# A nanobody against an Azospirillum lipocalin-like protein

Our target was a lipocalin-like domain-containing protein from Azospirillum, and the sequence used may be just one domain of it. The site lay mostly on its strands, with a little loop at the edges, and the binder was a nanobody.

Here is the target: MPLRQEMETDRFEATAEDGSTHAVVETTSFIQMVTFRGPAGWVPESKSYRLDGGEPVEPTPDGGFRIAASGLSLRRIG

And here is the starting nanobody: EVQLVESGGGLVQPGGSLTLSCAASGFTFSSYFMAWYRQAPGKKRELVAGINPDGITYYMDSVKGRFTISRDNAKNSVYLQMNSLRAEDTAVYYCAAWTSRPRFSWYWGQGTLVTVSS

Every structure and binding effect described here came from computation, not from measurement. Residues are numbered sequentially along each chain, without an antibody numbering scheme. Each trial made one change to the working design, meaning the best so far, and was judged against it.

## CDR3 and CDR2 against the strands

In trial 1, the nanobody's CDR3 loop carried the change Ser100 to Phe. The serine had made no lasting contact with the target. The modelled interaction got stronger, and Phe100 joined the working design. The new ring lay against the target's Phe30 and Trp42, probably burying aromatic surface that serine was too small to cover. The pose also shifted: among other adjustments, the binder's Asn52 gained a hydrogen bond to the backbone of target Ala40, and its Trp98 stopped resting on Trp42.

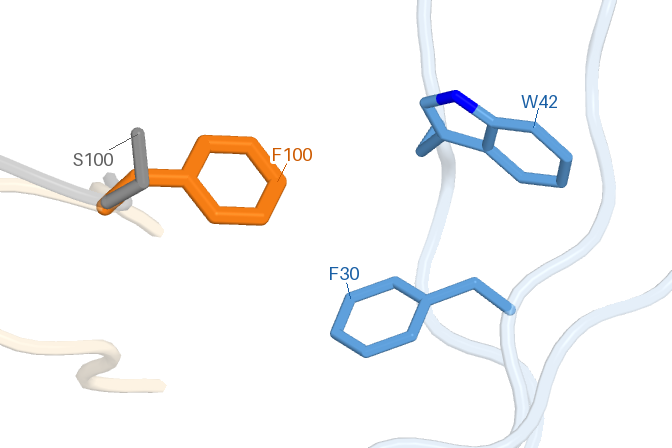
Ser100 to Phe, with the old side chain in gray, the new one in orange, and the target's Phe30 and Trp42 in blue. Here and below, any dashes link polar atoms that lie close in one sampled model; the text goes by what most predictions agree on, which may be fewer bonds.

Trial 2 changed Tyr58 to Arg in CDR2, where the tyrosine had rested on the target's Met33, Ala40 and Val43. This variant underperformed badly in silico. It could not be placed reliably on the target, so we can only infer that a flexible, charged side chain was a poor substitute for a ring on that nonpolar patch.

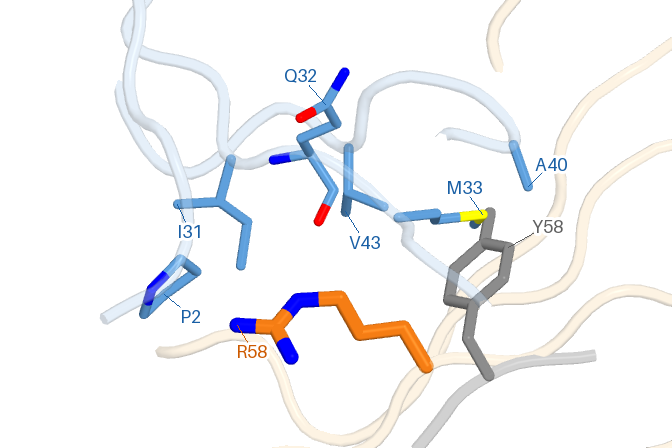
Tyr58 to Arg, near the target's Ile31, Met33, Ala40 and Val43.

Back in CDR3, trial 3 changed Phe104 to Gln. The phenylalanine had touched the target's Thr9, Thr28, Phe30 and Pro44. The modelled interaction became far weaker, and no dependable pose emerged. A polar amide presumably could not replace a hydrophobic ring that spanned several strands.

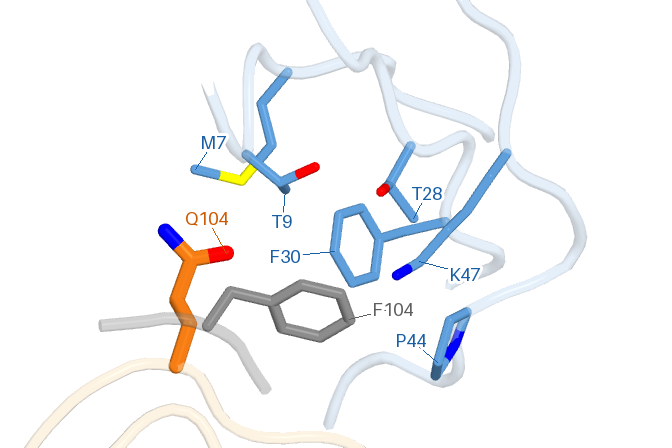
Phe104 to Gln, among the target's Thr9, Thr28, Phe30 and Pro44.

Next door, trial 4 changed Arg103 to Pro. The arginine had only grazed the target's Thr9 and Asp10. In silico, the variant underperformed by a wide margin, and its placement was uncertain. Such light contacts do not explain the loss. Proline restricts the backbone and removes an amide hydrogen, so it may have distorted the loop carrying Phe100 and Phe104.

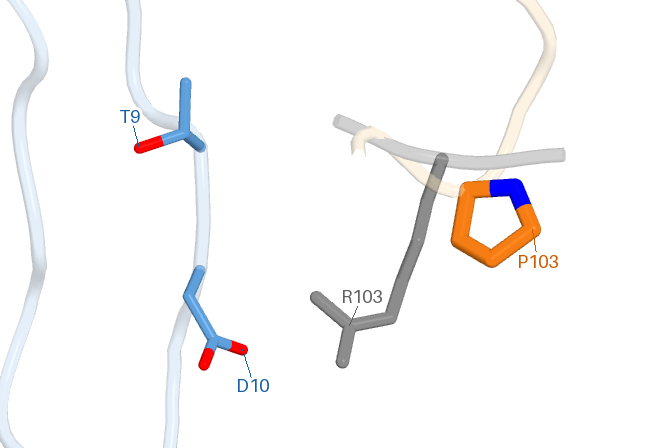
Arg103 to Pro, beside the target's Thr9 and Asp10.

## CDR1

Trial 5 changed the binder's Phe33 to Gly. This ring had touched the target's Met33 in the starting design, but had no stable partner in the working design. The modelled interaction got much stronger, and Gly33 was carried forward.

Glycine made no lasting contact either, but the surroundings rearranged. The binder's Tyr37 settled against target Pro44 and Glu45, and its Asn52 against Met33, while its Leu47 left Met33 and its Tyr58 left target Ala40. These exchanges do not clearly explain so large a gain. Perhaps removing a bulky side chain let the neighbouring residues seat better.

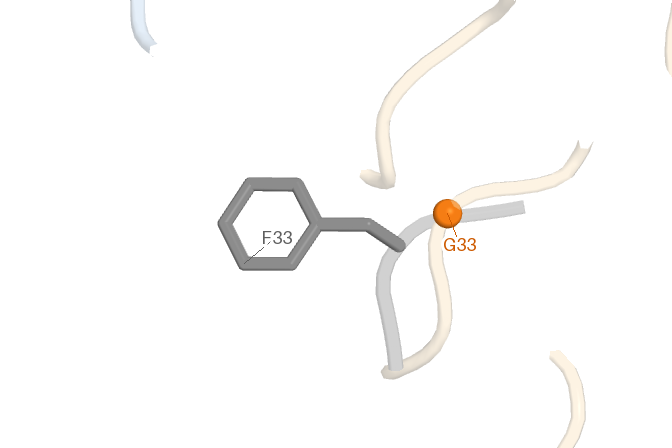
Phe33 to Gly, with no target residue near enough to be drawn.

## CDR3 around the target's Phe30 and Pro44

In trial 6, the change was Trp106 to His in CDR3. The tryptophan had spread across the target's Thr28, Pro44, Glu45, Ser46 and Lys47. The variant outperformed the working design in silico and replaced it, so we now had Gly33, Phe100 and His106 together.

Histidine stayed against Pro44 and Lys47 and added a hydrogen bond to that lysine. Elsewhere, the binder's Trp98 gained a hydrogen bond to the backbone of target Trp42, and both Phe100 and Phe104 reached target Met7, although Tyr37 and Phe104 gave up some other packing. A compact polar ring apparently suited this spot better than a broad one.

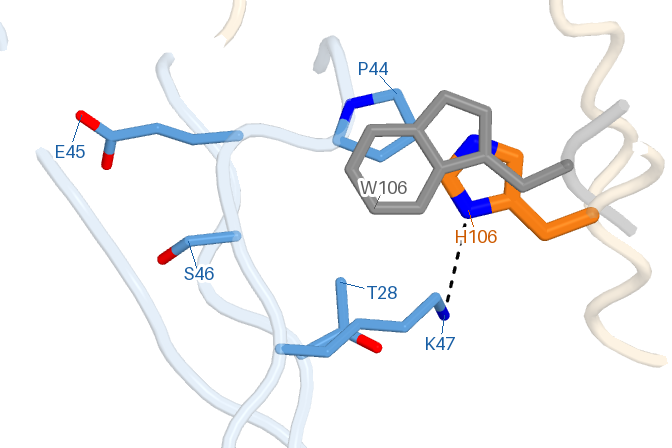
Trp106 to His, with the target's Thr28, Pro44, Glu45, Ser46 and Lys47.

Trial 7 changed Phe100 to Ser, restoring the starting residue. By now the ring lay against the target's Met7 and Phe30. The modelled interaction weakened. Serine found no steady partner, the binder's Trp98 lost its backbone hydrogen bond, and its Phe104 lost touch with Met7. This suggests that the ring supported its neighbours as well as making contacts of its own.

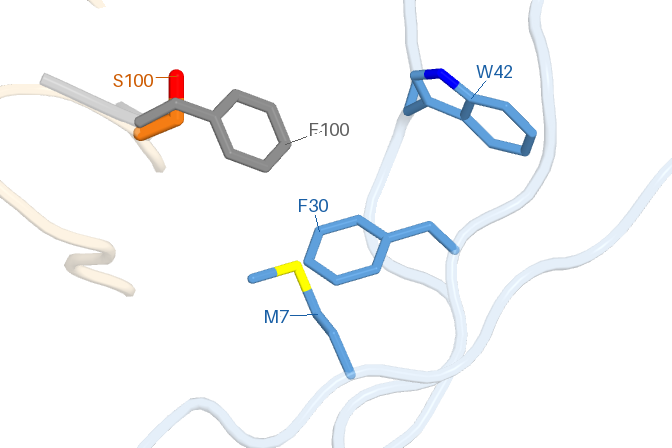
Phe100 to Ser, near the target's Met7, Phe30 and Trp42.

Trial 8 changed Phe104 to Ile, replacing a ring that touched the target's Met7, Thr9, Phe30 and Pro44. The result was a much weaker modelled interaction. Isoleucine kept Met7 and Thr9 but missed Phe30 and Pro44, and renewed packing between the binder's Tyr37 and Pro44 did not compensate. Being hydrophobic seemed insufficient here without the reach and flat face of a ring.

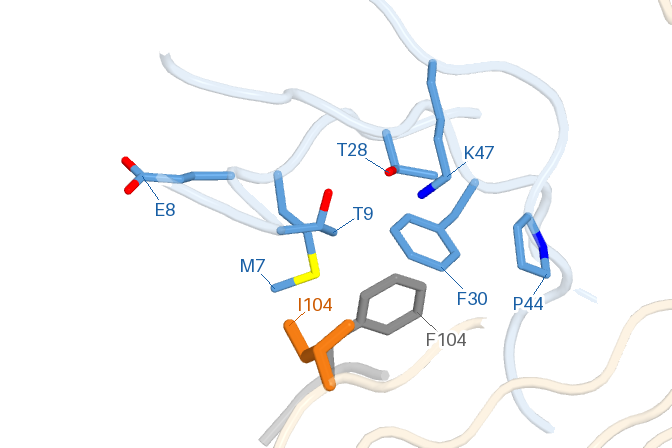
Phe104 to Ile, among the target's Met7, Thr9, Phe30 and Pro44.

His106 to Ala was the change in trial 9. The histidine had leaned on the target's Pro44 and Lys47 and hydrogen-bonded to the latter. Alanine underperformed in silico. It held no lasting contact, although the binder's Tyr37 again moved against Pro44. So the benefit of histidine over tryptophan was probably more than a matter of shrinking: the side chain still had to reach the target.

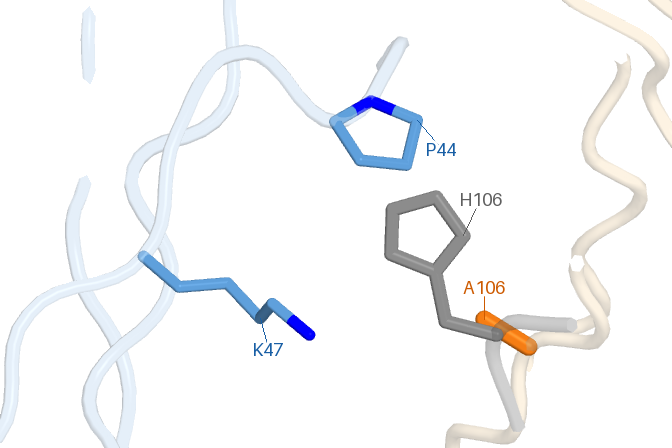
His106 to Ala, beside the target's Pro44 and Lys47.

Trial 10 changed Trp98 to Arg, near the start of CDR3. The tryptophan had lain against the target's Val43 and Pro44 and hydrogen-bonded to the backbone of its Trp42. The modelled interaction got far weaker, leaving no trustworthy pose to inspect. Arginine can also donate hydrogen bonds, but it would probably have brought a charge into a largely nonpolar setting.

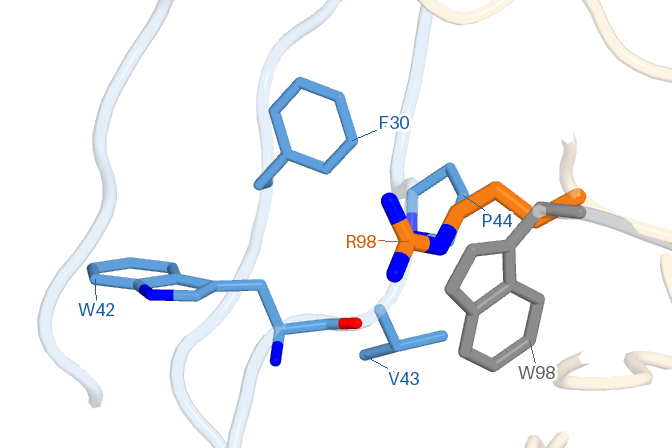
Trp98 to Arg, laid onto the earlier design's pose, with the target's Phe30, Trp42, Val43 and Pro44.

At the same position, trial 11 changed Trp98 to Met, again where the indole had met the target's Trp42 backbone, Val43 and Pro44. This variant underperformed heavily in silico, and its position on the target was unresolved. Methionine is uncharged, so charge alone could not account for both results. More likely, the site favored a broad, rigid ring with a hydrogen-bond donor built in.

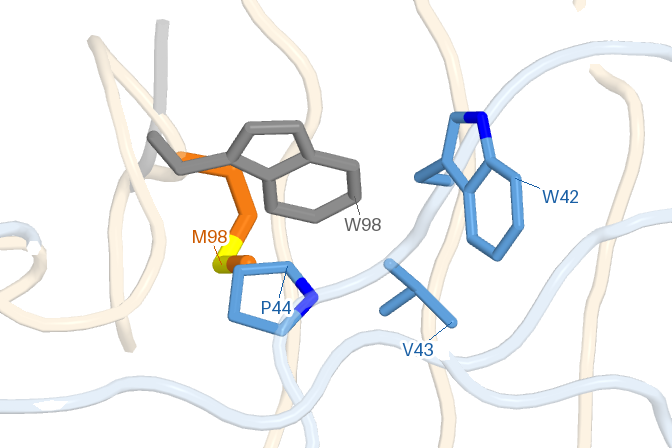
Trp98 to Met, laid onto the earlier design's pose, with the target's Trp42, Val43 and Pro44.

## CDR2 near the target's Val43

Trial 12 brought back Tyr58 to Arg, this time alongside Gly33 and His106. Here the tyrosine had touched the target's Ile31, Met33 and Val43. The modelled interaction got weaker, though the drop was smaller than in trial 2.

This time there was a pose to examine. Arginine kept those partners and also reached target Pro2, while the binder's Met60 picked up Ile31. However, the binder's Ile56 lost Met33, and Phe100 and Phe104 both lost target Met7. Arginine could apparently lie along this patch, but at a cost to packing elsewhere.

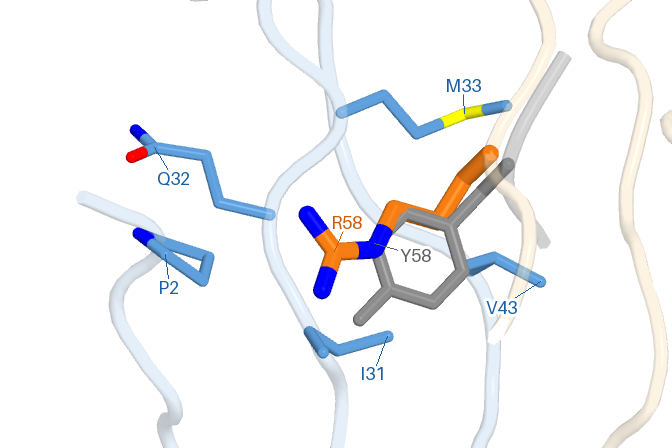
Tyr58 to Arg, with the target's Pro2, Ile31, Met33 and Val43.

Trial 13 changed Gly50 to Glu in CDR2, where the glycine had just brushed the target's Val43. The variant fell far short of the working design in silico and yielded no reliable pose. A lightly touching glycine can mark a place with little room, and a charged side chain there may have been both crowded and cut off from water.

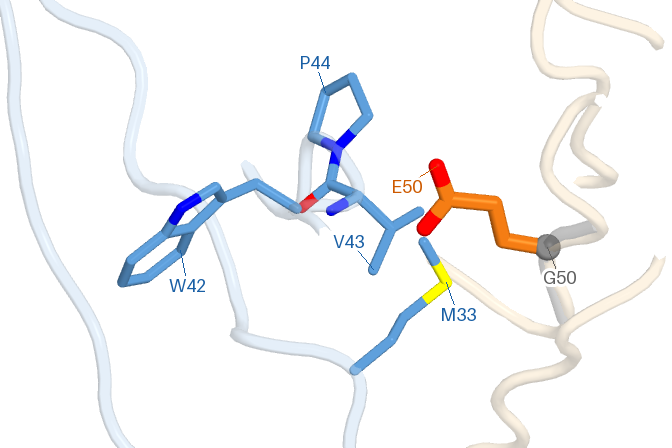
Gly50 to Glu, laid onto the earlier design's pose, with the target's Met33, Trp42, Val43 and Pro44.

## Across the CDR2 and CDR3 surfaces

In trial 14, the change was Phe100 to Val, at the CDR3 position that had covered the target's Met7 and Phe30. Valine underperformed in silico. It made no persistent contact, and the binder's Phe104 lost Met7 as well. Although hydrophobic, valine seemed to share serine's problem of being too short to cross the gap.

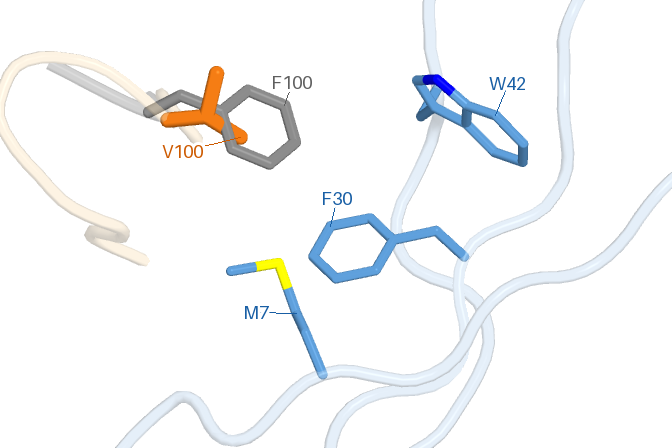
Phe100 to Val, near the target's Met7, Phe30 and Trp42.

Trial 15 changed Asp54 to Glu in CDR2. The aspartate had no regular partner on the target. The modelled interaction stayed about the same, and the working design kept Asp54. Glutamate found no partner either, so moving the same charge a little farther out probably altered little that the target could sense.

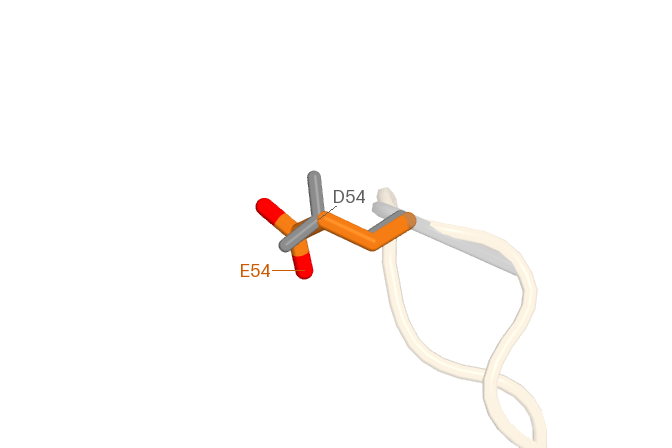
Asp54 to Glu, with no target residue close enough to appear.

Trial 16 changed Phe104 to Leu in CDR3, where the ring had bridged the target's Met7, Thr9, Phe30 and Pro44. The modelled interaction weakened sharply. Leucine held only Thr9 and Phe30, while the binder's Phe100 lost Met7 and its His106 lost the hydrogen bond to target Lys47. Leucine and isoleucine each covered just part of the ring's footprint, which suggests that its full span mattered.

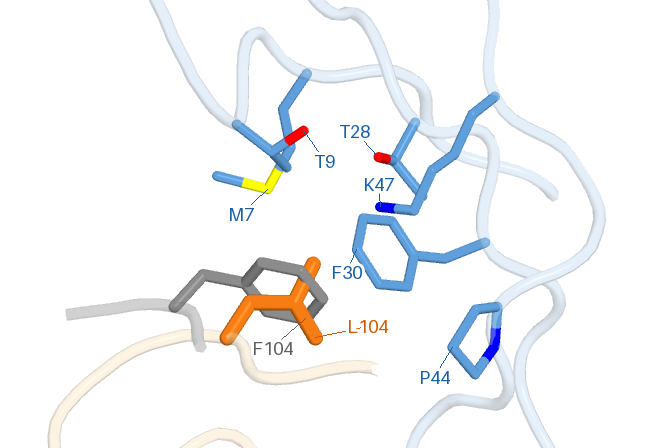
Phe104 to Leu, among the target's Met7, Thr9, Phe30, Pro44 and Lys47.

Over in CDR2, trial 17's neighbour positions stayed as they were, while CDR3 took the change Trp98 to Ile. The tryptophan had paired its packing on the target's Val43 and Pro44 with a hydrogen bond to the Trp42 backbone. In silico, isoleucine underperformed severely, and the complex could not be modelled with confidence. A short, branched side chain offers neither a flat surface nor a donor, which fits our reading of the arginine and methionine variants.

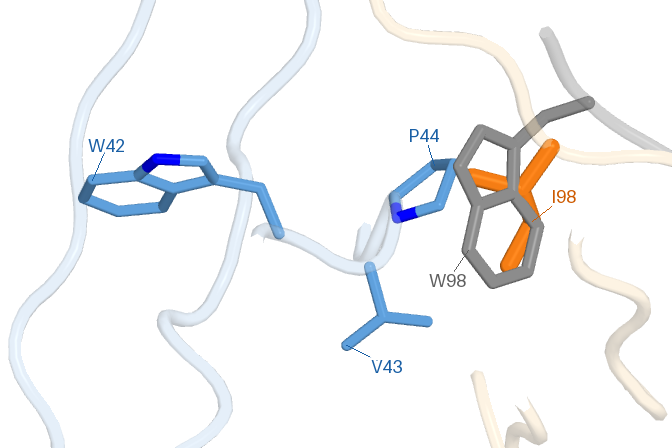
Trp98 to Ile, laid onto the earlier design's pose, with the target's Trp42, Val43 and Pro44.

Trial 18 changed Ile56 to Asp in CDR2. The isoleucine had nestled against the target's Met33, Thr35 and Ala40. The modelled interaction got weaker. Aspartate kept Thr35 and Ala40 and formed a salt bridge with target Arg37, but let go of Met33. The new charge pair probably did not repay the lost hydrophobic contact and the cost of drawing a carboxylate partly out of water.

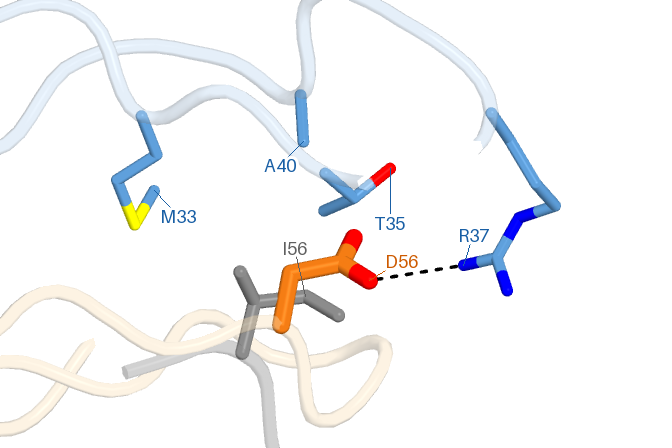
Ile56 to Asp, with the target's Met33, Thr35, Arg37 and Ala40.

Trial 19 changed Phe100 to Tyr, adding a hydroxyl to the CDR3 ring that had touched the target's Met7 and Phe30. The variant underperformed in silico. Tyrosine kept Phe30 and hydrogen-bonded to the backbone of target Trp42, but the binder's Trp98 lost its own bond to that backbone, and neither Tyr100 nor Phe104 touched Met7. The hydroxyl seemed to have traded one hydrogen bond for another while giving up packing.

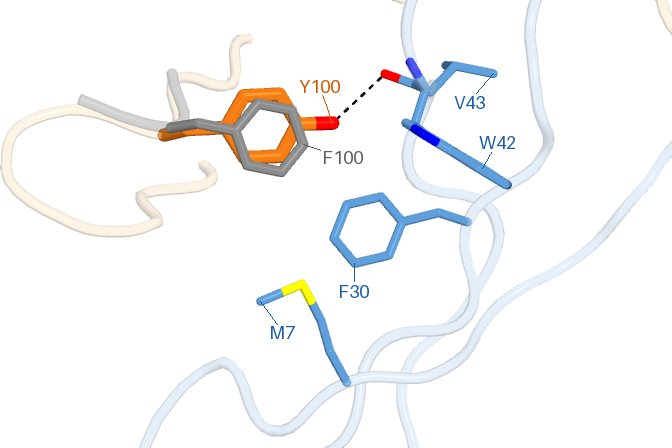
Phe100 to Tyr, near the target's Met7, Phe30, Trp42 and Val43.

## The whole interface

The best design overall was the one from trial 6, carrying Phe33 to Gly, Ser100 to Phe and Trp106 to His. It far outperformed the starting nanobody in silico, and its interface was predicted with confidence.

Here is its sequence: EVQLVESGGGLVQPGGSLTLSCAASGFTFSSYGMAWYRQAPGKKRELVAGINPDGITYYMDSVKGRFTISRDNAKNSVYLQMNSLRAEDTAVYYCAAWTFRPRFSHYWGQGTLVTVSS

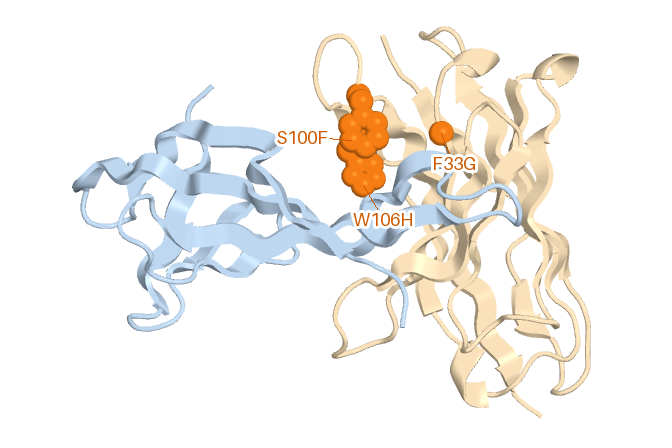
The final complex, with the target in pale blue, the binder in pale orange, and the side chains that differ from the start as orange spheres.

So what did this target want from a binder? In CDR3, the predictions favored a cluster of rings. Trp98 lay on the target's Val43 and Pro44 and bonded to its Trp42 backbone, Phe100 covered its Met7 and Phe30, and Phe104 spanned its Met7, Thr9, Phe30 and Pro44. Position 106 did best with histidine, a smaller ring able to hydrogen-bond to target Lys47.

In CDR2, they favored uncharged packing from Ile56 and Tyr58 around the target's Met33. The binder's Asn52 and framework Tyr37 added hydrogen bonds to the target's backbone, and framework Leu47 added packing, though none of these was varied. Glycine was preferred at binder positions 33 and 50, each against a single alternative, while position 54 accepted either acidic residue.

The predictions argued against non-aromatic replacements at 98, 100 and 104, a hydroxyl on the ring at 100, proline at 103, alanine at 106, and the charged residues tried at 50, 56 and 58. Above all, they favored keeping the nonpolar packing intact, even over a new hydrogen bond at 100 or a salt bridge at 56.